# Nanobody side chains at the surface of an elongation factor domain

The target was a translation elongation factor EFTs/EF1B dimerisation domain-containing protein from a marine sediment metagenome.

Target sequence: MITVANTKEFNEFTKDIAMQITASNPKFISREDVPTGIIEKEKEIFYAQVEKSGKPAPIIEKIVEGKLEKYFQTNCLKEQLFIKDNSKNINQLLLELITKLGENIVIKRFARFQLGEEI

Starting nanobody, numbered sequentially along the chain: QVQLQESGGGSVQAGGSLKLSCAASGRTFRIYSIGWFRQAPGQDREFVATINFFGSTDYADSVKGRFTISRDNAKNTGYLQMNSLKPEDTAVYYCAATLFSGRRSPSDYQYWGQGTQVTVSS

Computed backbone of the complex, before any changes:
């Protein structure tokens, strides 16, 4: 019996994820993990950036929603474009691995620390 | 953090109209979608209508054509115009707020008002 932990594909995935996290510094695994208070602050900032543009309110609202989508794509690991292959995101990479191995694999948590970060 | 307060509930005969208001305080109203839900005794909260910060609307099938959701961002207030009311519309009506568009589930809404009673008699 071969365990999932010993497969070449799983080991490559874990290395790829570690490299992705180091290079792209996601704050969250998925958008559902982003606290409501953070989303509020980001939306307020995005509105402040564009509200004086002179654009009509519906256009401003679309710009803000687009900036929020980009926030998720930047800060949520599963939504980041994979740095080794920008044709897919990390969630697509994970789904490919699950299909290949026949096992349900989830990313539960990760840690990335910066010098001087308060815990 | 948004604090919500409903008003405008009351009693009306079938076929009548009511307009509910949802006054928001605390934070900028414009970044939220507003939803209206209702709850009859012994039932789960039921989706009624939602309006996103673009002004795009969505309605439960049971209220389409009779209810109109709207918002006034300058006044930090959402509205639910209820026309052609039926006895089955009798419920406590709740205003709720979420940062996401098009959400019909109560679990998708982070902030809730206290509710206002709407009673429609035959």
């Amino acid at each position: 019996m071969i365990t999932v932990a010993n497969t070449k594909e799983f080991n490559e995935f874990t290395k790829d994820i570690a490299m992705q996290i180091t290079a792209s510094n996601p704050k969250f695994i998925s958008r559902e993990d982003v606290p409501t208070g953070i989303i509020e602050k980001e939306k307020e900032i995005f509105y402040a950036q564009v509200e004086k543009s002179g654009k009509p309110a519906p256009i401003i609202e679309k710009i803000v929603e687009g900036k929020l989508e980009k926030y998720f794509q930047t800060n949520c690991l599963k939504e980041q474009l994979f740095i080794k292959d920008n044709s897919k995101n990390i969630n697509q990479l994970l789904l490919e691995l699950i299909t290949k191995l026949g096992e349900n694999i989830v990313i539960k948590r990760f840690a990335r620390f910066q010098l001087g970060e308060e815990i | 953090q948004v604090q919500l307060q409903e008003s405008g509930g009351g009693s009306v005969q079938a076929g009548g109209s009511l307009k509910l208001s949802c006054a928001a305080s605390g934070r900028t109203f414009r970044i939220y979608s507003i939803g209206w839900f209702r709850q009859a005794p012994g039932q789960d909260r039921e989706f009624v209508a939602t309006i996103n910060f673009f002004g795009s609307t969505d309605y439960a099938d049971s209220v389409k054509g009779r209810f109109t959701i709207s918002r006034d961002n300058a006044k930090n207030t959402g509205y639910l115009q209820m026309n052609s009311l039926k006895p089955e519309d009798t419920a406590v009506y709740y205003c709720a707020a979420t940062l996401f568009s098009g959400r019909r589930s109560p679990s998708d809404y982070q902030y809730w008002g206290q509710g206002t009673q709407v009673t429609v008699s035959s």

All structures and effects on binding were predicted by computer, and none was measured.

## The binding loops

The first mutant combined Phe100→Trp and Tyr111→Leu in the nanobody's CDR3, and predicted binding was essentially unchanged. The starting nanobody could not be placed reliably on the target. In the mutant, Trp100 lay against target Ile39, Leu68 and Phe72, while Leu111 found no consistent partner. The starting sequence remained the working design.

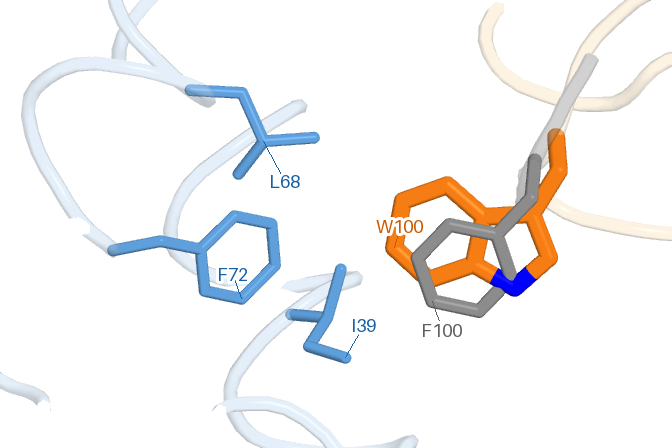
Phe100→Trp beside target Ile39, Leu68 and Phe72, with the old side chain in gray, the new one in orange and target residues in blue. The close-ups each come from a single predicted structure, whose polar contacts are dashed; the description keeps to bonds found in a majority of the models.

With Tyr32→Leu in CDR1, computed binding went down. The replacement removed an aromatic ring and a hydroxyl, but neither version had a dependable placement, so contacts could not explain the loss.

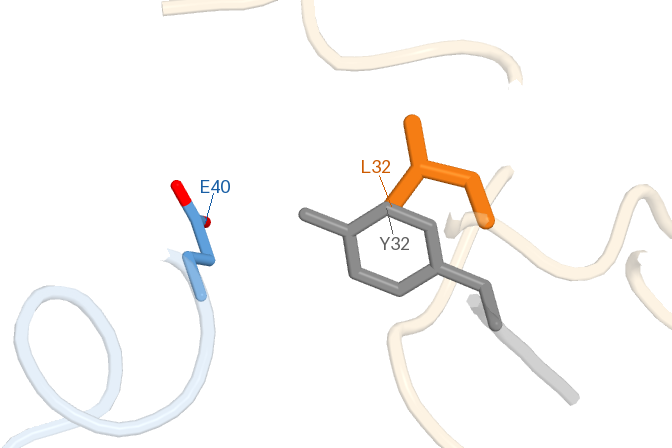
Tyr32→Leu with target Glu40.

Phe53→Tyr in CDR2 and Leu99→Phe in CDR3 were together predicted to impair binding. Both enlarged a side chain, but the orientation on the target stayed uncertain, and neither could be singled out.

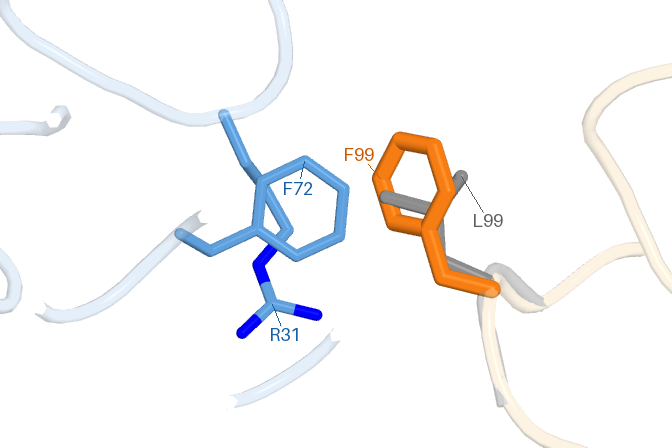
Leu99→Phe with target Arg31 and Phe72, the old binder superimposed on the new pose.

Asn52→Ser in CDR2, paired with Gln110→Thr in CDR3, made the modelled interaction much stronger. The nanobody now had a defined position on the target's helices: Ser52 hydrogen-bonded to target Glu61, and Thr110 rested against target Thr36. Both replacements exchanged an amide for a shorter hydroxyl side chain, which may have allowed a closer approach, although their contributions were not separated. This mutant became the working design.

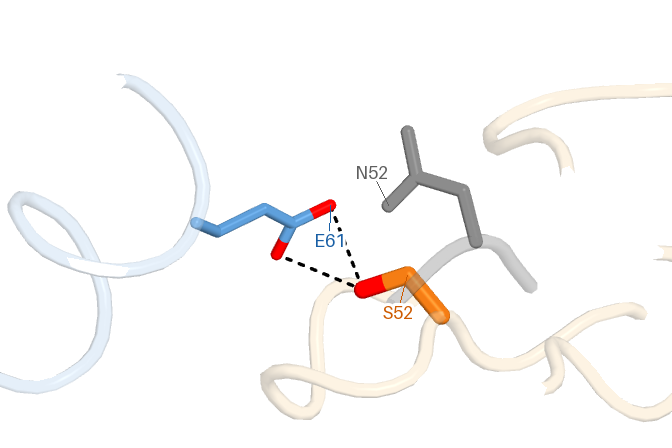
Asn52→Ser with target Glu61.

Phe100→Ile sharply reduced predicted binding. The CDR3 phenylalanine had sat against target Ile39 and Phe72, whereas the isoleucine mutant had no reliable placement. Since tryptophan had been tolerated in the starting background, this hydrophobic patch probably suited a broad aromatic ring better than a smaller branched chain.

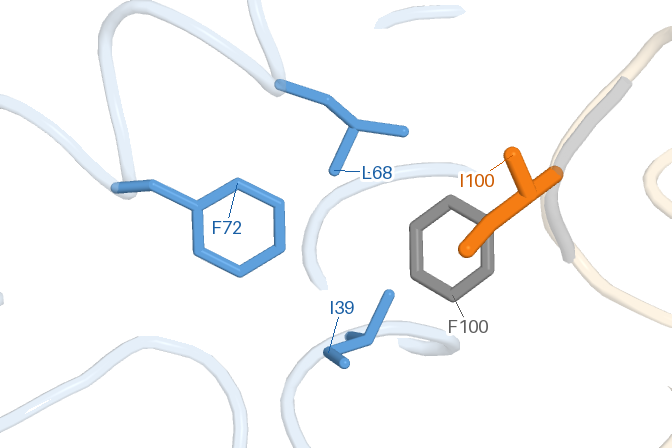
Phe100→Ile with target Ile39, Leu68 and Phe72.

## CDR2 and the surface around target Glu61

Computed binding went up with Phe54→Ile. Phe54 had contacted target Ala57, Pro58 and Glu61, with a backbone hydrogen bond to Glu61. Ile54 gave up that bond and the proline contact but reached target Tyr47, which binder Ile31 ceased to touch. An aliphatic chain may have fitted better than a flat ring between Tyr47 and Ala57. The replacement joined the working design.

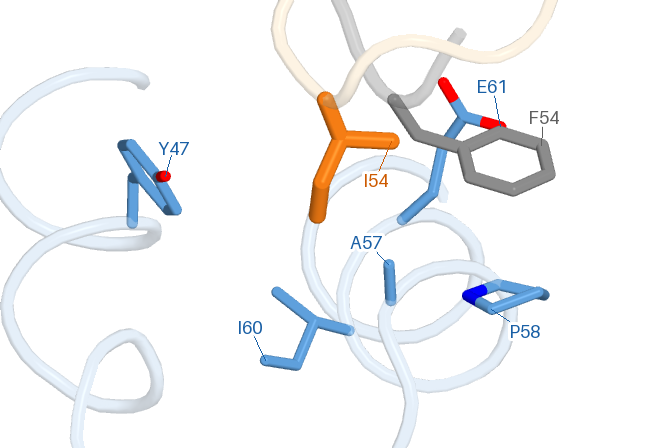
Phe54→Ile with target Tyr47, Ala57, Pro58, Ile60 and Glu61.

The calculation strongly disfavored the next mutant, Ser52→Glu with Ser56→Tyr. Where Ser52 had hydrogen-bonded to target Glu61, Glu52 put a negative charge against it, making repulsion a likely cause. Binder position 56 only grazed Glu61 as either serine or tyrosine. In CDR3, Phe100 also lost its contact with target Phe72.

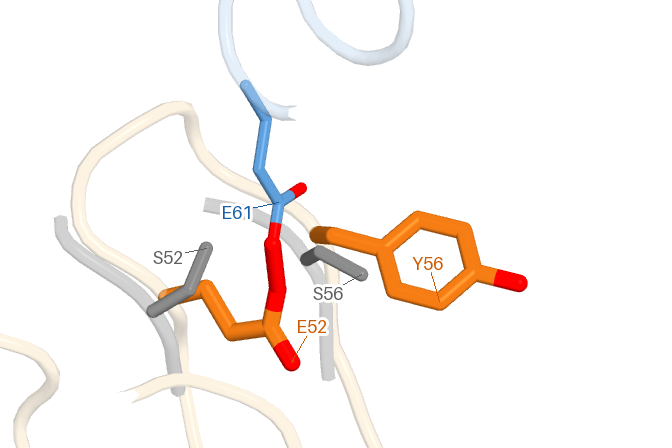
Ser52→Glu and Ser56→Tyr with target Glu61.

Ile54→Val with Ser56→Thr left predicted binding about the same. The shorter valine kept target Ala57 and Glu61 but no longer reached Tyr47, while Thr56 gained a hydrogen bond to Glu61. Binder Arg103 also came near the similarly charged target Arg31. Gains and losses may have cancelled, and neither replacement was kept.

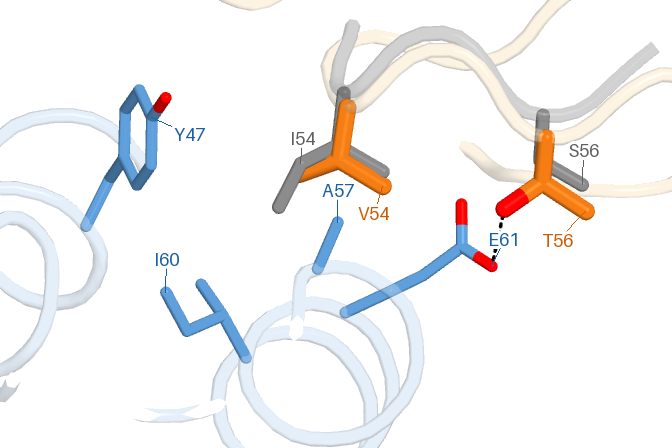
Ile54→Val and Ser56→Thr with target Tyr47, Ala57, Ile60 and Glu61.

## CDR3 and the helix carrying target Ile39

When Ser56→Tyr was combined with Leu99→Lys, the modelled interaction became far weaker. Leu99 had lain against target Ile39 and Glu40, with its backbone hydrogen-bonded to target Lys43. The mutant could not be positioned with confidence. A charge in place of the leucine was a plausible cause, but Tyr56 might have contributed too.

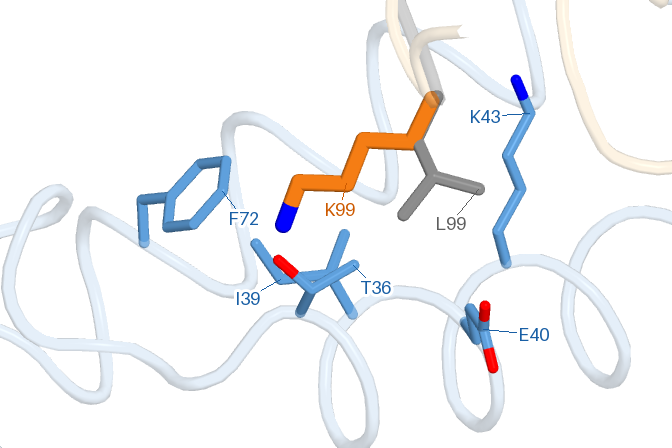
Leu99→Lys with target Thr36, Ile39, Glu40, Lys43 and Phe72, the mutant superimposed on the earlier design's pose.

Leu99→Arg alone sent computed binding steeply down. The defined placement was lost again, this time through position 99 only. Although target Glu40 might have seemed a partner for a positive charge, the site also held hydrophobic Ile39 and positive Lys43. It appeared to suit a nonpolar side chain, and Leu99 stayed.

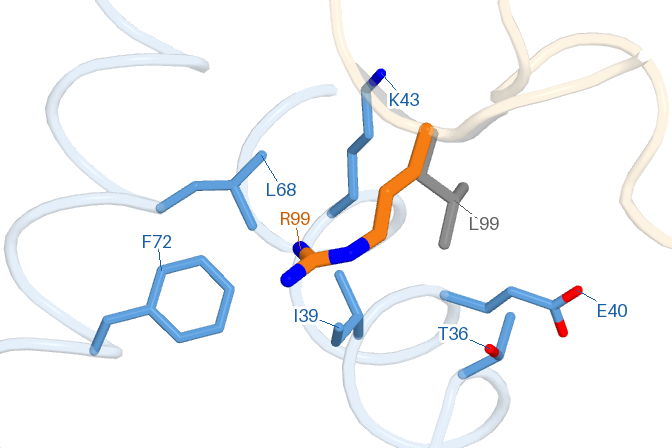
Leu99→Arg with target Ile39, Glu40, Lys43 and nearby residues, the mutant superimposed on the earlier design's pose.

## CDR1 and CDR2 around target Glu40, Glu44 and Tyr47

Arg30→Lys in CDR1, together with Ile54→His, was predicted to impair binding severely. Arg30 had formed salt bridges with target Glu44 and Glu51 and leaned on Tyr47, which Ile54 also touched. The mutant sat differently on the target: Lys30 hydrogen-bonded to the backbone of target Arg31, Glu32 and Val34 and touched Ile39, while His54 met target Thr36. A polar ring may have suited the old site of Ile54 poorly, but neither replacement was tested alone.

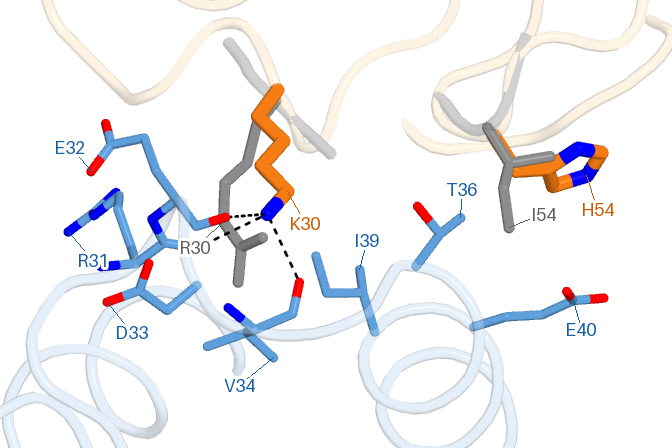
Arg30→Lys and Ile54→His with target Arg31, Glu32, Val34, Thr36 and Ile39, the old binder superimposed on the new pose.

Tyr32→Trp plus Phe53→Trp reduced predicted binding. Trp32 still hydrogen-bonded to target Glu40, but its packing moved from Glu40 to Thr36. Trp53 retained the phenylalanine's contacts with target Lys43, Tyr47, Glu61 and Val64, and both it and the backbone of binder Ser101 gained hydrogen bonds to target Glu65. Binder Arg30 lost its salt bridge to Glu51. The added bonds brought no net benefit, perhaps because the larger rings strained the fit.

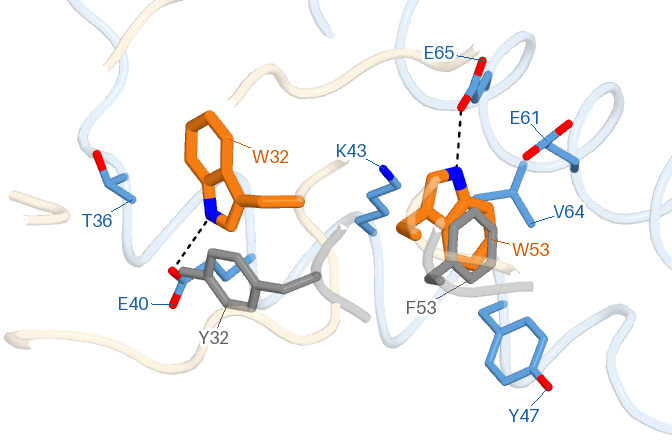
Tyr32→Trp and Phe53→Trp with target Thr36, Glu40, Lys43, Tyr47, Glu61, Val64 and Glu65.

After Arg30→Ser and Ile31→Leu, computed binding hardly moved. Ser30 made no lasting contact, so the salt bridges to target Glu44 and Glu51 were gone. Leu31 lost the isoleucine's contact with target Glu40 but kept Lys43 and Glu44, including the backbone hydrogen bond to Lys43. The arginine's salt bridges therefore seemed dispensable, as ion pairs exposed to water often are. The working design did not change.

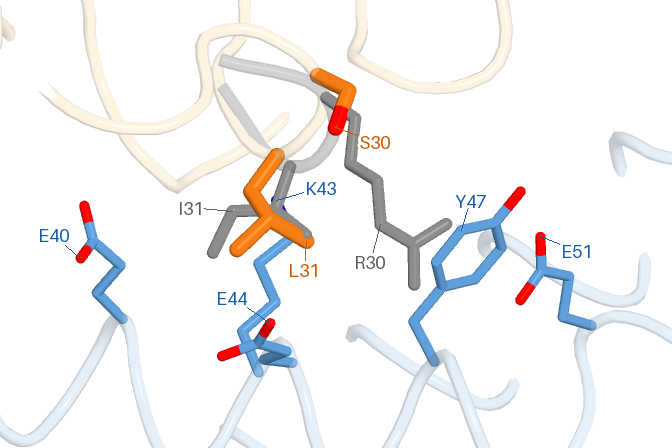
Arg30→Ser and Ile31→Leu with target Glu40, Lys43, Glu44, Tyr47 and Glu51.

Ile31→Tyr with Tyr32→Phe was heavily disfavored by the calculation. Tyr31 kept the isoleucine's contacts, but Phe32, lacking a hydroxyl, lost the hydrogen bond to target Glu40 and lay against Thr36. Binder Arg30 lost target Glu44, Tyr47 and Glu51. New contacts from binder Arg27 to target Thr36, and from Leu99 to target Leu68 and Phe72, did not compensate. Extra bulk at 31, the missing hydroxyl at 32, or both may have unsettled CDR1.

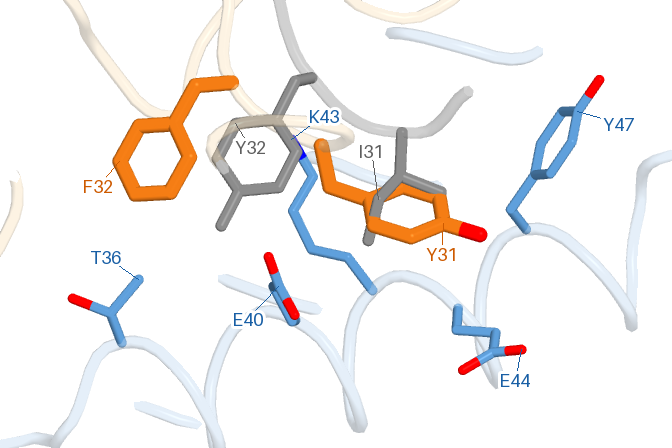
Ile31→Tyr and Tyr32→Phe with target Thr36, Glu40, Lys43, Glu44 and Tyr47.

Pairing Ile31→Tyr with Ser52→Arg also weakened the modelled interaction greatly. Arg52 replaced the serine's hydrogen bond with a salt bridge to target Glu61, and Tyr31 held target Lys43 and Glu44 but not Glu40. Binder Arg27 and Tyr111 gained contacts with target Glu40 and Thr36, respectively. Arg30 lost its partners in both Tyr31 mutants, suggesting that tyrosine shifted the loop. That loss had been tolerated with Ser30, however, so crowding at 31 or 52 was a likelier explanation.

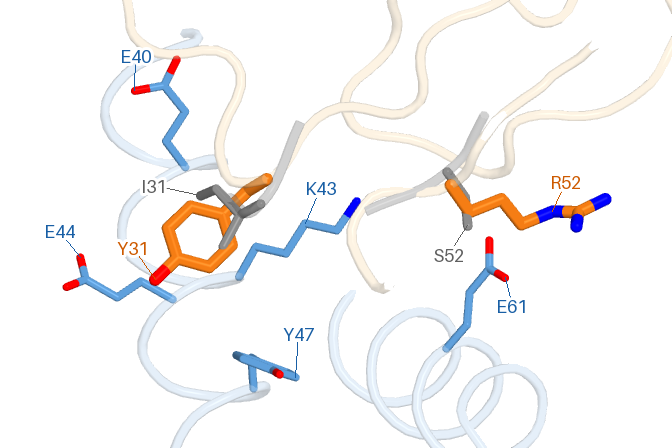
Ile31→Tyr and Ser52→Arg with target Glu40, Lys43, Glu44, Tyr47 and Glu61.

With Arg30→His and Ile54→Met, predicted binding improved. His30 gave up the salt bridges but stayed against target Tyr47. Met54 kept target Tyr47, Ala57 and Glu61 and extended to Ile60. Binder Thr28 also gained packing against target Glu44, as did Leu99 against target Lys43. The longer, flexible methionine may have filled its hydrophobic site more fully, although the gain belonged to the pair. Both replacements entered the working design.

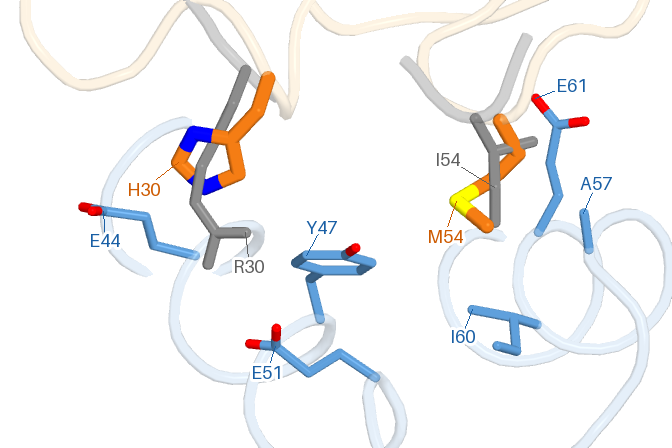
Arg30→His and Ile54→Met with target Glu44, Tyr47, Glu51, Ala57, Ile60 and Glu61.

Ile31→Leu on its own made no appreciable difference to computed binding. Leucine preserved the backbone hydrogen bond to target Lys43 and the packing against Lys43, Glu44 and Tyr47. It lost target Glu40, and binder Thr28 lost Glu44, apparently at little cost. Ile31 was retained.

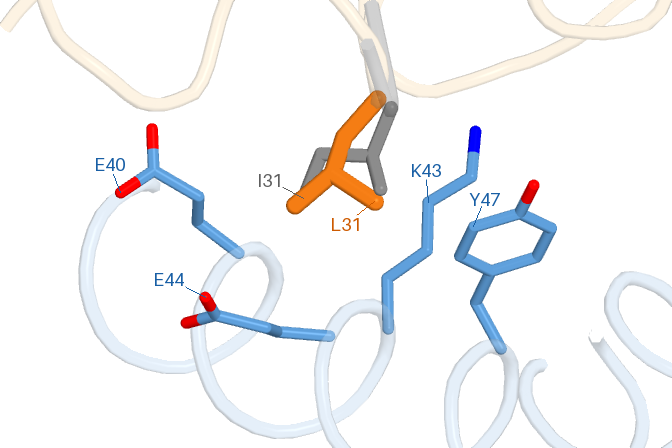
Ile31→Leu with target Glu40, Lys43, Glu44 and Tyr47.

Arg27→Lys in CDR1 and Phe53→Pro caused a large fall in predicted binding. Arg27 had formed a salt bridge with target Glu44, whereas Lys27 had no stable partner. Pro53 only brushed target Lys43, Tyr47 and Glu61 and missed Val64, all of which the phenylalanine had covered. Binder Thr28 lost its hydrogen bond to Glu40 and its packing against Glu44, and His30 left Tyr47, although Phe100 gained target Leu68. Losing the ring and constraining the backbone plausibly did much of the harm, but the lysine's share was unknown.

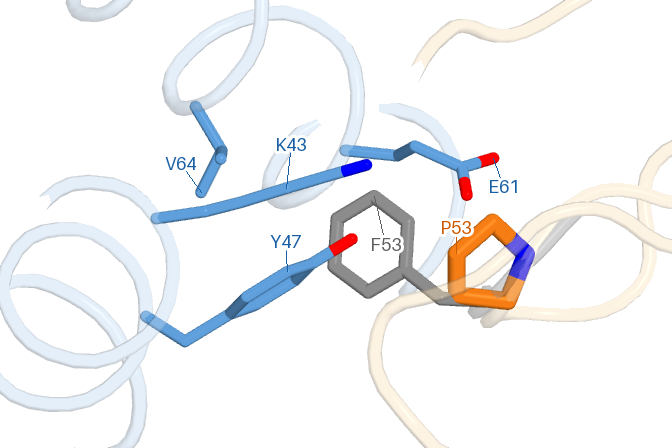
Phe53→Pro with target Lys43, Tyr47, Glu61 and Val64.

## The interface as a whole

The best design carried Arg30→His, Asn52→Ser, Phe54→Met (by way of isoleucine) and Gln110→Thr. Its computed binding was far better than that of the start, and its interface was predicted with confidence.

Final nanobody: QVQLQESGGGSVQAGGSLKLSCAASGRTFHIYSIGWFRQAPGQDREFVATISFMGSTDYADSVKGRFTISRDNAKNTGYLQMNSLKPEDTAVYYCAATLFSGRRSPSDYTYWGQGTQVTVSS

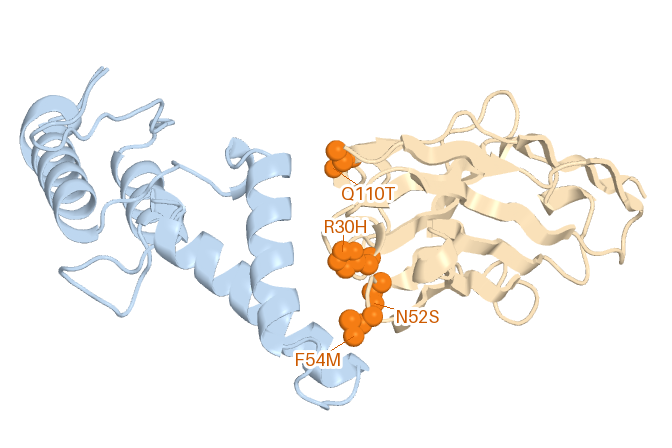
The whole final complex, with the target in pale blue, the binder in pale orange and side chains that differ from the start as orange spheres.

The predictions favored hydrophobic packing against the target's helices, with neutral hydrogen-bond donors facing its glutamates. In CDR2, this meant a small hydroxyl at 52 for target Glu61, phenylalanine at 53 spanning target Lys43, Tyr47 and Val64, and a nonaromatic hydrophobic chain at 54 reaching Tyr47 and Ile60. In CDR3, it meant leucine at 99 and an aromatic ring at 100 over target Ile39 and Phe72. CDR1 was served by isoleucine or leucine at 31, Tyr32 bonded to target Glu40, and His30 against target Tyr47. Binder Arg27, Thr28 and Ser101 added polar contacts with target glutamates, though none was tested alone.

The calculation disfavored positive charge at 99, isoleucine at 100 and leucine at 32. With less certainty, because the replacements came in pairs, it also disfavored long charged residues at 52, tyrosine at 31 or 56, histidine at 54, and the replacements tried for Phe53. Extra salt bridges and hydrogen bonds did not ensure a gain, and the predictions tended to favor side chains that fitted their site without dislodging their neighbours.